A nanobody against a Brachyspira thermonuclease family protein

The nanobody covers a patch of helices and neighbouring loops on its target, a thermonuclease family protein from Brachyspira. This surface mixes aromatic and aliphatic side chains with polar and acidic ones.

Target sequence: MDGDTISYNNNLYRFIGIDAPELEQVYGKEARDYVSNLIKNSDKVSMLVSSYDIFDRILCHVLIDDVPLAYYMIEEKLAKETVLKYGDNGFSEIASNIVYLSKFQGRRKFTDPARYRRENR

Starting nanobody: DVQLVESGGGSVQAGGSLRLSCAASGKDVLILYMGWFRQAPGKEREGVAAGLTLSNGRYYADSVKGRFTVSLDNAENTVYLQMNSLKPEDTALYYCAAAVRLSLRPLEQEYYDYWGQGTQVTVSS

Predicted structure:
């Protein structure tokens, strides 16, 4: 589990609209721990499922007490938005809000995770 | 800075209704919650109701559920509190508040960054 994925009942879930730092990347463990704390300290966790990616991960929004987890991650500067590159995955309101929140947050705390992955193969 | 201006307070008999409003003005800041808090004489200030600006999320204290409705006009940065079936124990100074951070506890006052001066609501028996 890292800041943009979770594992449950032998399924891998990938949070859409955001990209969090890899576990070994600066802030990677902080992003993971923040996700875990949100889930642990909430009353209700639910999912809005979109599809599967090429790695057979379930693409979803996780809702923490009916608020998308992505909003928390962007607001805390623990994830980069990916909506502008990859689209809204069928959830246009949530995607628009991810982009909107991203505009107010300034620089993220970490190197772009996609770049990090390429440079640390 | 955000300035919050409440209006709509007043006196009413038990069973009556009042509608509070609060407009936010000031510098460009993304407001994520707008909410209502109240303080009765000799008591600590408590959360009453709040709304999330980015969704239909609405939150209520147990003591007001089913009687009070919070609503938001995001275009005007305005929050409203419709108070129905008012009781003498609803008598308090009502504050509007705004938060620029997300919180798992949107009715807890430490998460709110901006506060109005309050408007008095008095409910007589």
């Amino acid at each position: 589990m890292d800041g943009d994925t979770i594992s449950y009942n032998n399924n891998l879930y990938r949070f859409i609209g955001i990209d969090a730092p890899e576990l070994e990347q600066v802030y990677g463990k902080e992003a993971r721990d923040y996700v875990s704390n949100l889930i642990k300290n909430s009353d209700k966790v639910s999912m809005l499922v979109s599809s599967y990616d090429i790695f057979d991960r379930i693409l979803c929004h996780v809702l923490i007490d009916d608020v998308p987890l992505a909003y928390y991650m962007i607001e805390e500067k623990l994830a980069k938005e990916t909506v502008l590159k990859y689209g809204d995955n069928g959830f246009s309101e949530i995607a628009s809000n991810i982009v909107y929140l991203s505009k107010f947050q300034g620089r993220r705390k970490f190197t772009d995770p996609a770049r990090y992955r390429r440079e640390n193969r | 800075d955000v300035q919050l201006v409440e209006s709509g307070g007043g006196s009413v008999q038990a069973g009556g209704s009042l509608r509070l409003s609060c407009a936010a003005s000031g510098k460009d800041v993304l407001i994520l919650y707008m909410g209502w808090f109240r303080q009765a004489p000799g008591k600590e200030r408590e959360g009453v109701a709040a709304g999330l600006t980015l969704s239909n999320g609405r939150y209520y204290a147990d003591s007001v559920k089913g009687r009070f409705t919070v609503s938001l006009d995001n275009a005007e940065n305005t929050v409203y509190l419709q108070m129905n079936s008012l009781k003498p124990e609803d008598t308090a100074l009502y504050y509007c508040a705004a938060a620029v951070r997300l919180s798992l506890r949107p009715l807890e006052q430490e998460y709110y960054d901006y506060w109005g001066q309050g408007t008095q609501v008095t409910v007589s028996s």

All structures and outcomes here come from computation, and none from experiment. Residues are numbered sequentially along each chain, not by an antibody scheme. Each mutant is made from the best design so far, called the parent, and compared with it.

Could you tell me whether the Y111K swap tends to improve or spoil binding to the target?

Prediction: It seems to do neither, and the parent stays. Neither tyrosine nor lysine makes steady contact with the target from this CDR3 position, which may be why such different side chains are tolerated.

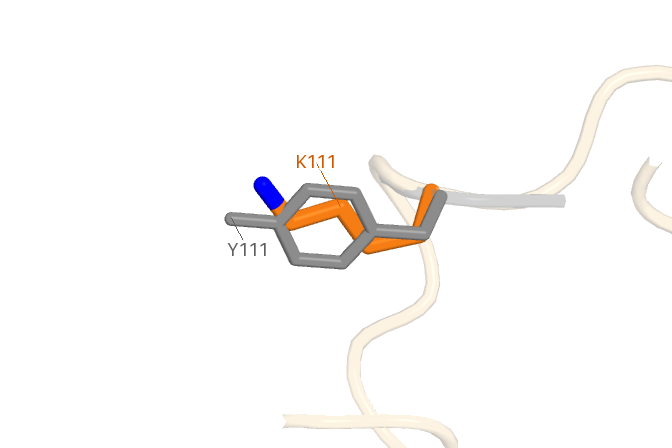
Y111K, with the old side chain gray and the new one orange; target residues, blue in close-ups, are too distant to be drawn here. Here and below, any dashes link polar atoms that lie close in one sampled model; the text counts only contacts that most of the models share.

What happens to binding in the L52A mutant?

Prediction: It likely goes up a great deal, and this mutant becomes the parent. In CDR2, leucine rests against the target's V67, which alanine only grazes. Yet hydrogen bonds appear nearby: the binder's L54 backbone bonds to target Y71, while its S55 and Y59 bond to the backbone of target D66 and D65, respectively. Removing bulk probably lets the loop settle closer.

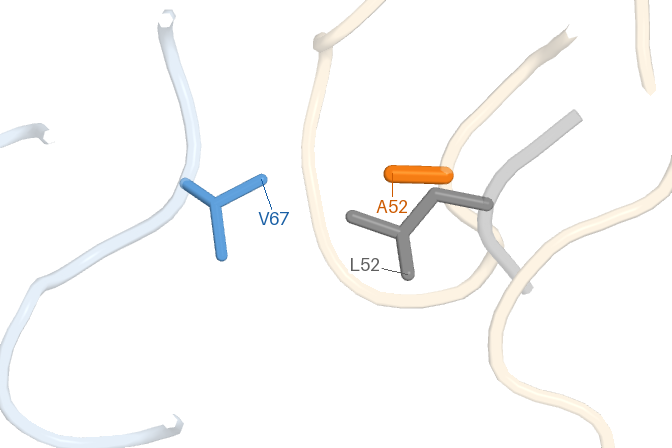
L52A beside the target's V67.

What happens to binding if we go with L32K?

Prediction: It improves, and the swap is carried forward. This CDR1 leucine only brushes the target's E75 and L101. Lysine forms a salt bridge with E75 and lies against L101, so its charged tip and hydrocarbon stem appear to suit a spot that is part acidic, part greasy. The binder's S103 also gains a backbone hydrogen bond to target Y72.

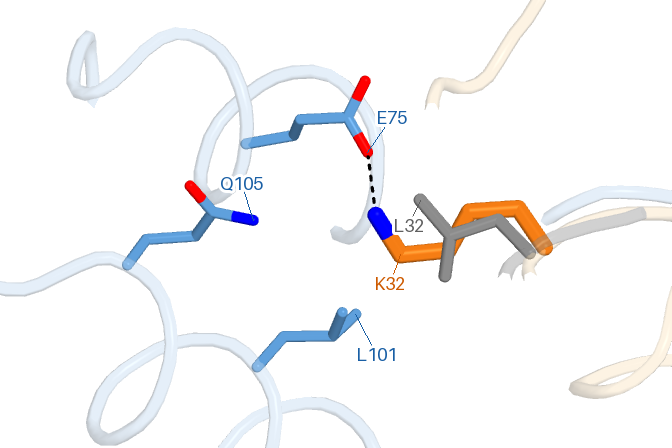
L32K with the target's E75, L101 and Q105.

What's the binding outcome of L104R?

Prediction: A large reduction, so the parent stays. The CDR3 leucine nestles against the target's L38, N41 and Y72. Arginine keeps L38 and Y72 but loses N41 and gains no salt bridge. This partly nonpolar patch probably accommodates a compact hydrophobic side chain better than a long, charged one.

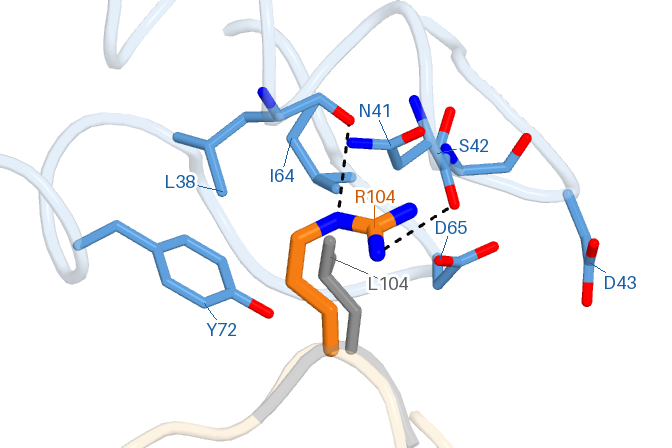
L104R among target residues including L38, N41 and Y72.

In your view, is the S55G mutant a gain or a loss for binding?

Prediction: Seemingly a heavy loss, and serine is retained. In the parent, this CDR2 serine hydrogen bonds to the backbone of target D66. Glycine has no hydroxyl and makes loops more flexible. Either could matter, but the mutant cannot be placed reliably on the target, so its contacts are unknown.

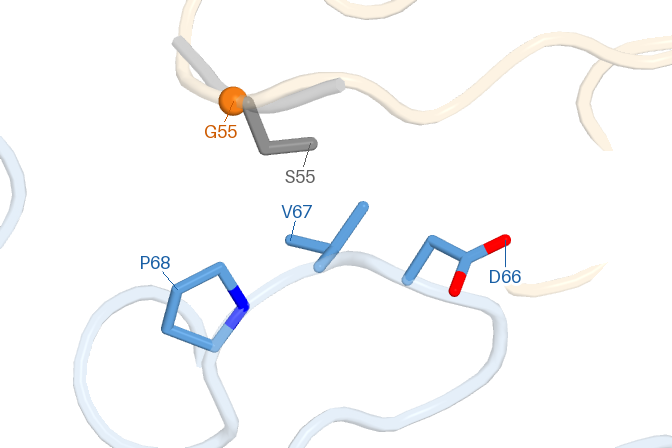
S55G with the target's D66, V67 and P68.

Does the V29A swap tend to improve or spoil binding?

Prediction: It appears to do neither, leaving the parent unchanged. Neither valine nor alanine keeps a hold on the target from this part of CDR1, so trimming the side chain presumably costs little.

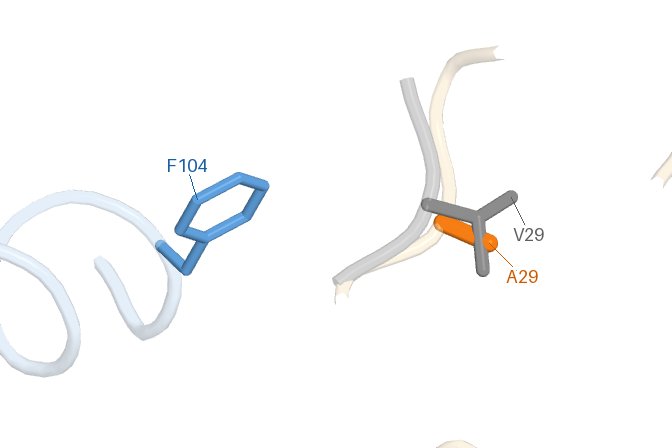
V29A with the target's F104.

What becomes of binding in the L102M mutant?

Prediction: It likely goes down, and leucine stays. Both side chains sit against the target's Y71, Y72 and E75, with a backbone hydrogen bond from CDR3 to E75. Elsewhere, the binder's K32 shifts its packing from target L101 to E75, its S55 picks up target V67, and its L104 loses target N41. Branched leucine may brace the interface better than flexible methionine, though the contacts give no clear explanation.

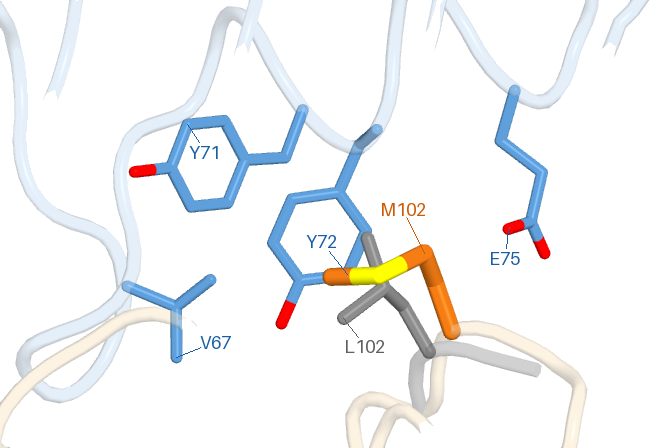
L102M with the target's V67, Y71, Y72 and E75.

What happens to binding if we go with V100L+S103T+Y111K?

Prediction: It improves, and all three swaps enter the parent. Their own contacts hardly change: binder position 100 still skims target E75, 103 keeps its backbone hydrogen bond to target Y72, and 111 has no lasting contact. However, the binder's R101 gains salt bridges with target E75 and E76, while its L104 loses target Y72. A subtle rearrangement of CDR3 may bring the arginine to these acids. No single swap can take the credit, although Y111K alone was neutral earlier.

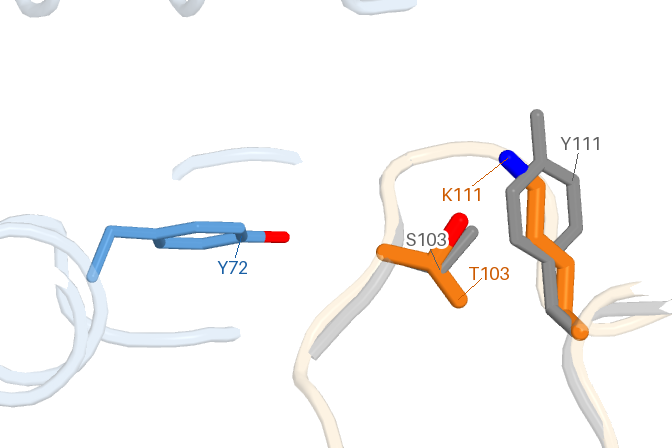
S103T+Y111K with the target's Y72.

What's the binding outcome of L54I+L102Y+T103F?

Prediction: A reduction, so none is kept. Isoleucine at 54 still meets the target's Y71, N97 and L101 but loses the backbone hydrogen bond to Y71. Phenylalanine at 103 loses the one to target Y72 and scarcely reaches that residue. Tyrosine at 102 adds contact with target V67 and L101, and the binder's L104 gains target S42. The extra packing apparently fails to repay the lost bonds, though the swaps cannot be judged separately.

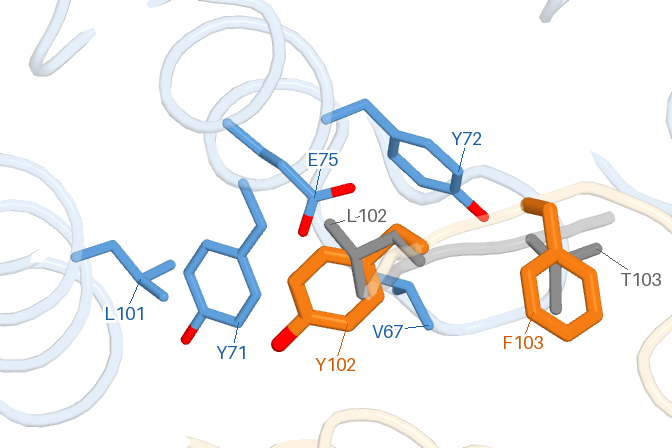
L102Y+T103F with the target's V67, Y71, Y72, E75 and L101.

Would you call L30R+L54I+L104W a gain or a loss for binding?

Prediction: Seemingly a large loss, and the parent stands. Its L30 lies on target Y100 and F104, its L54 on target Y71, N97 and L101, and its L104 on target L38 and N41. Changing charge, branching and bulk at these leucines may disturb several footholds at once. No dependable model of the complex emerges to show which matters most.

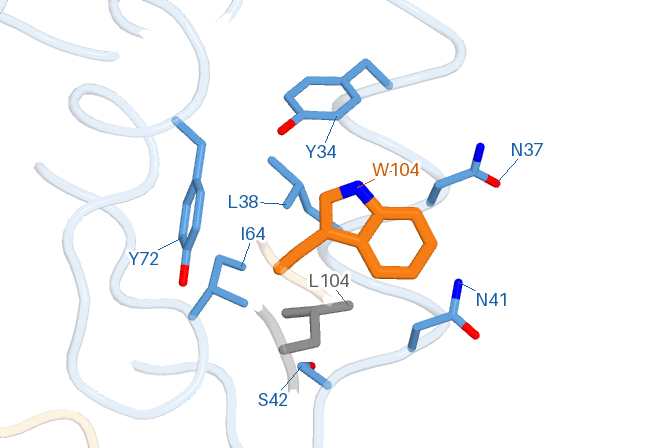
L104W among target residues including L38, N41, S42 and Y72.

Could you say whether G57K tends to improve or spoil binding?

Prediction: It tends to spoil it badly, so glycine stays. Lysine turns a glancing contact with target D66 into a salt bridge. But the CDR2 hydrogen bonds that arrived with L52A disappear: binder L54 to target Y71, S55 to D66, and Y59 to D65. The added side chain probably props the loop away from the surface.

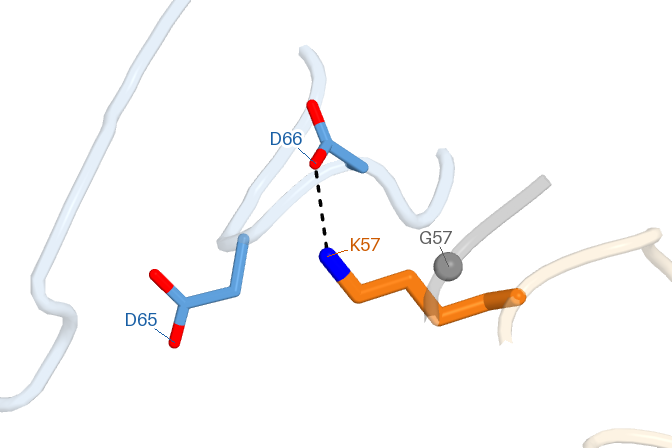
G57K beside the target's D65 and D66.

What happens to binding in the G57I mutant?

Prediction: It likely goes down, and the parent is kept. Isoleucine presses against target D66, which glycine hardly reaches, but the same hydrogen bonds vanish. Since charged and nonpolar replacements both break them, lack of room is the likely common cause.

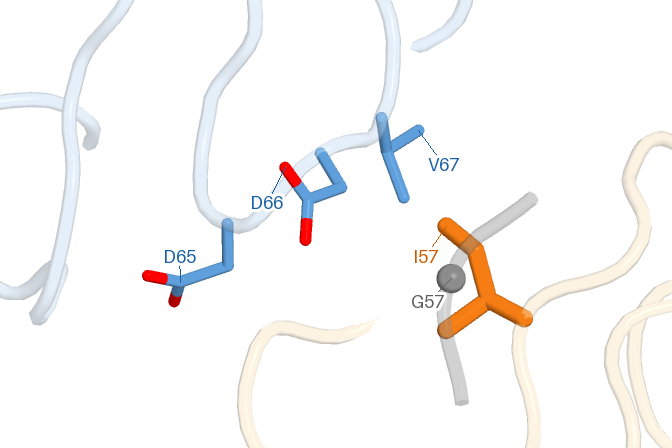
G57I with the target's D65, D66 and V67.

What happens to binding if we go with L54V+S55L+L102I?

Prediction: Binding gets much weaker, and the swaps are dropped. They shorten the side chain facing target Y71, N97 and L101, remove the hydroxyl bonded to target D66, and reshape the residue on target Y71, Y72 and E75. As with S55G, no trustworthy bound arrangement results. Losing serine could be enough, but the other swaps may contribute.

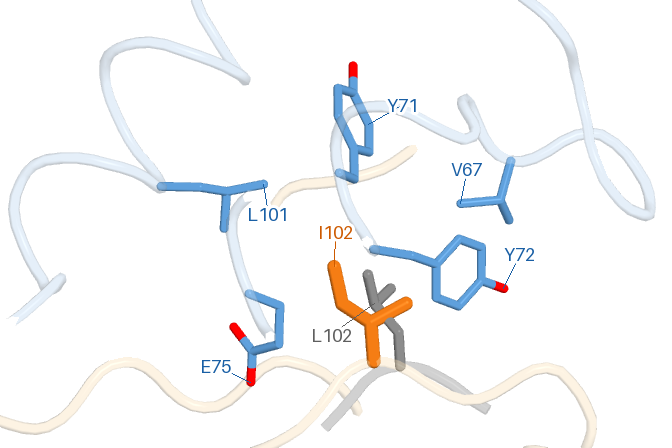
L102I with the target's V67, Y71, Y72, E75 and L101.

What's the binding outcome of D28L?

Prediction: No meaningful shift, so the parent remains. The CDR1 aspartate only just reaches target F104, and leucine finds no steady partner. This position seems too peripheral for added hydrophobicity to help.

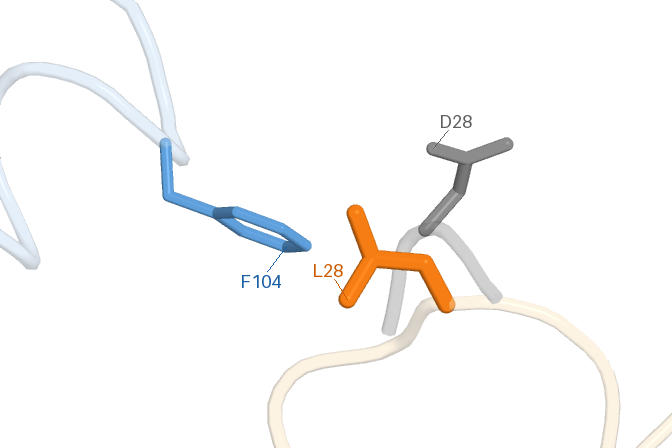
D28L with the target's F104.

Is D28E+Y59G+L102S a gain or a loss for binding, in your view?

Prediction: Seemingly a severe loss, and nothing is carried forward. Glutamate at 28 gives up a faint touch on target F104. Glycine at 59 loses both the packing against target D65 and the hydrogen bond to its backbone. Serine at 102 keeps contact with target Y72 and the backbone bond to E75, even adding a hydrogen bond to E75, but no longer packs against Y71 or E75. The losses at 59 and 102 are plausible causes, though neither is isolated.

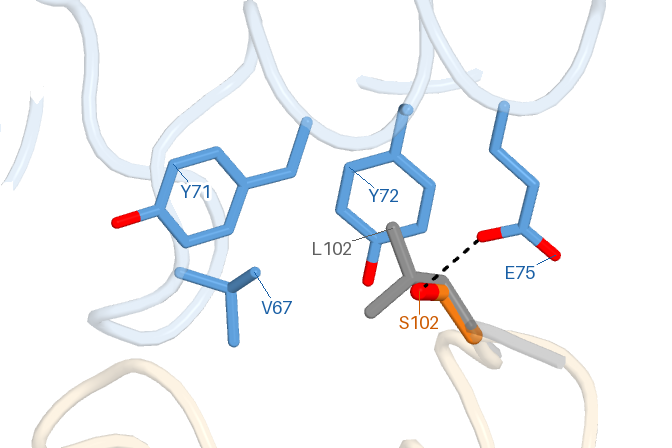
L102S with the target's V67, Y71, Y72 and E75.

Which design comes out best?

It carries L32K+L52A+V100L+S103T+Y111K. It is predicted to bind far better than the starting nanobody, with a confidently modelled interface.

Final nanobody: DVQLVESGGGSVQAGGSLRLSCAASGKDVLIKYMGWFRQAPGKEREGVAAGATLSNGRYYADSVKGRFTVSLDNAENTVYLQMNSLKPEDTALYYCAAALRLTLRPLEQEKYDYWGQGTQVTVSS

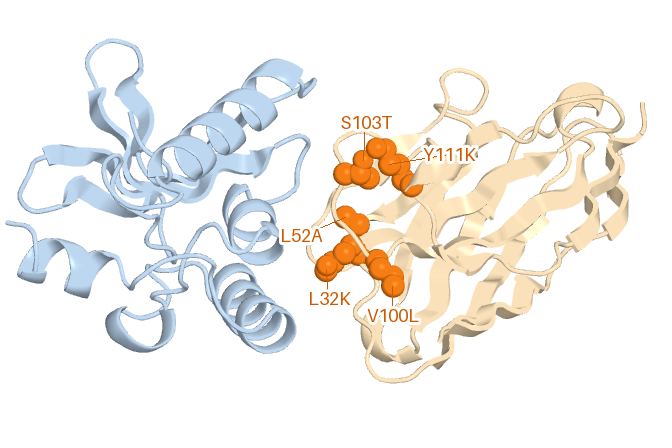
The final complex, with the target pale blue, the binder pale orange and side chains that differ from the start as orange spheres.

What does this target want from a binder?

The predictions favor leucines as hydrophobic anchors: binder L30 on target Y100 and F104, L54 on Y71, N97 and L101, L102 on Y71, Y72 and E75, and L104 on L38 and N41. Single swaps support leucine at 102 and 104, whereas 30 and 54 change only in combinations. Positive charge suits the acidic part of the surface, with binder K32 pairing with target E75, and binder R101 with E75 and E76.

In CDR2, the predictions favor small residues, alanine at 52 and glycine at 57, along with the hydroxyl-bearing S55 and Y59 that bond to the target's loop backbone. Backbone hydrogen bonds from binder positions 54, 102 and 103 add to the fit, while 28, 29 and 111 tolerate the single swaps tried. The changes to avoid are bulk at 52 or 57, loss of serine at 55, methionine at 102 and arginine at 104. In these models, a new contact does not pay when it comes at the cost of established hydrogen bonds.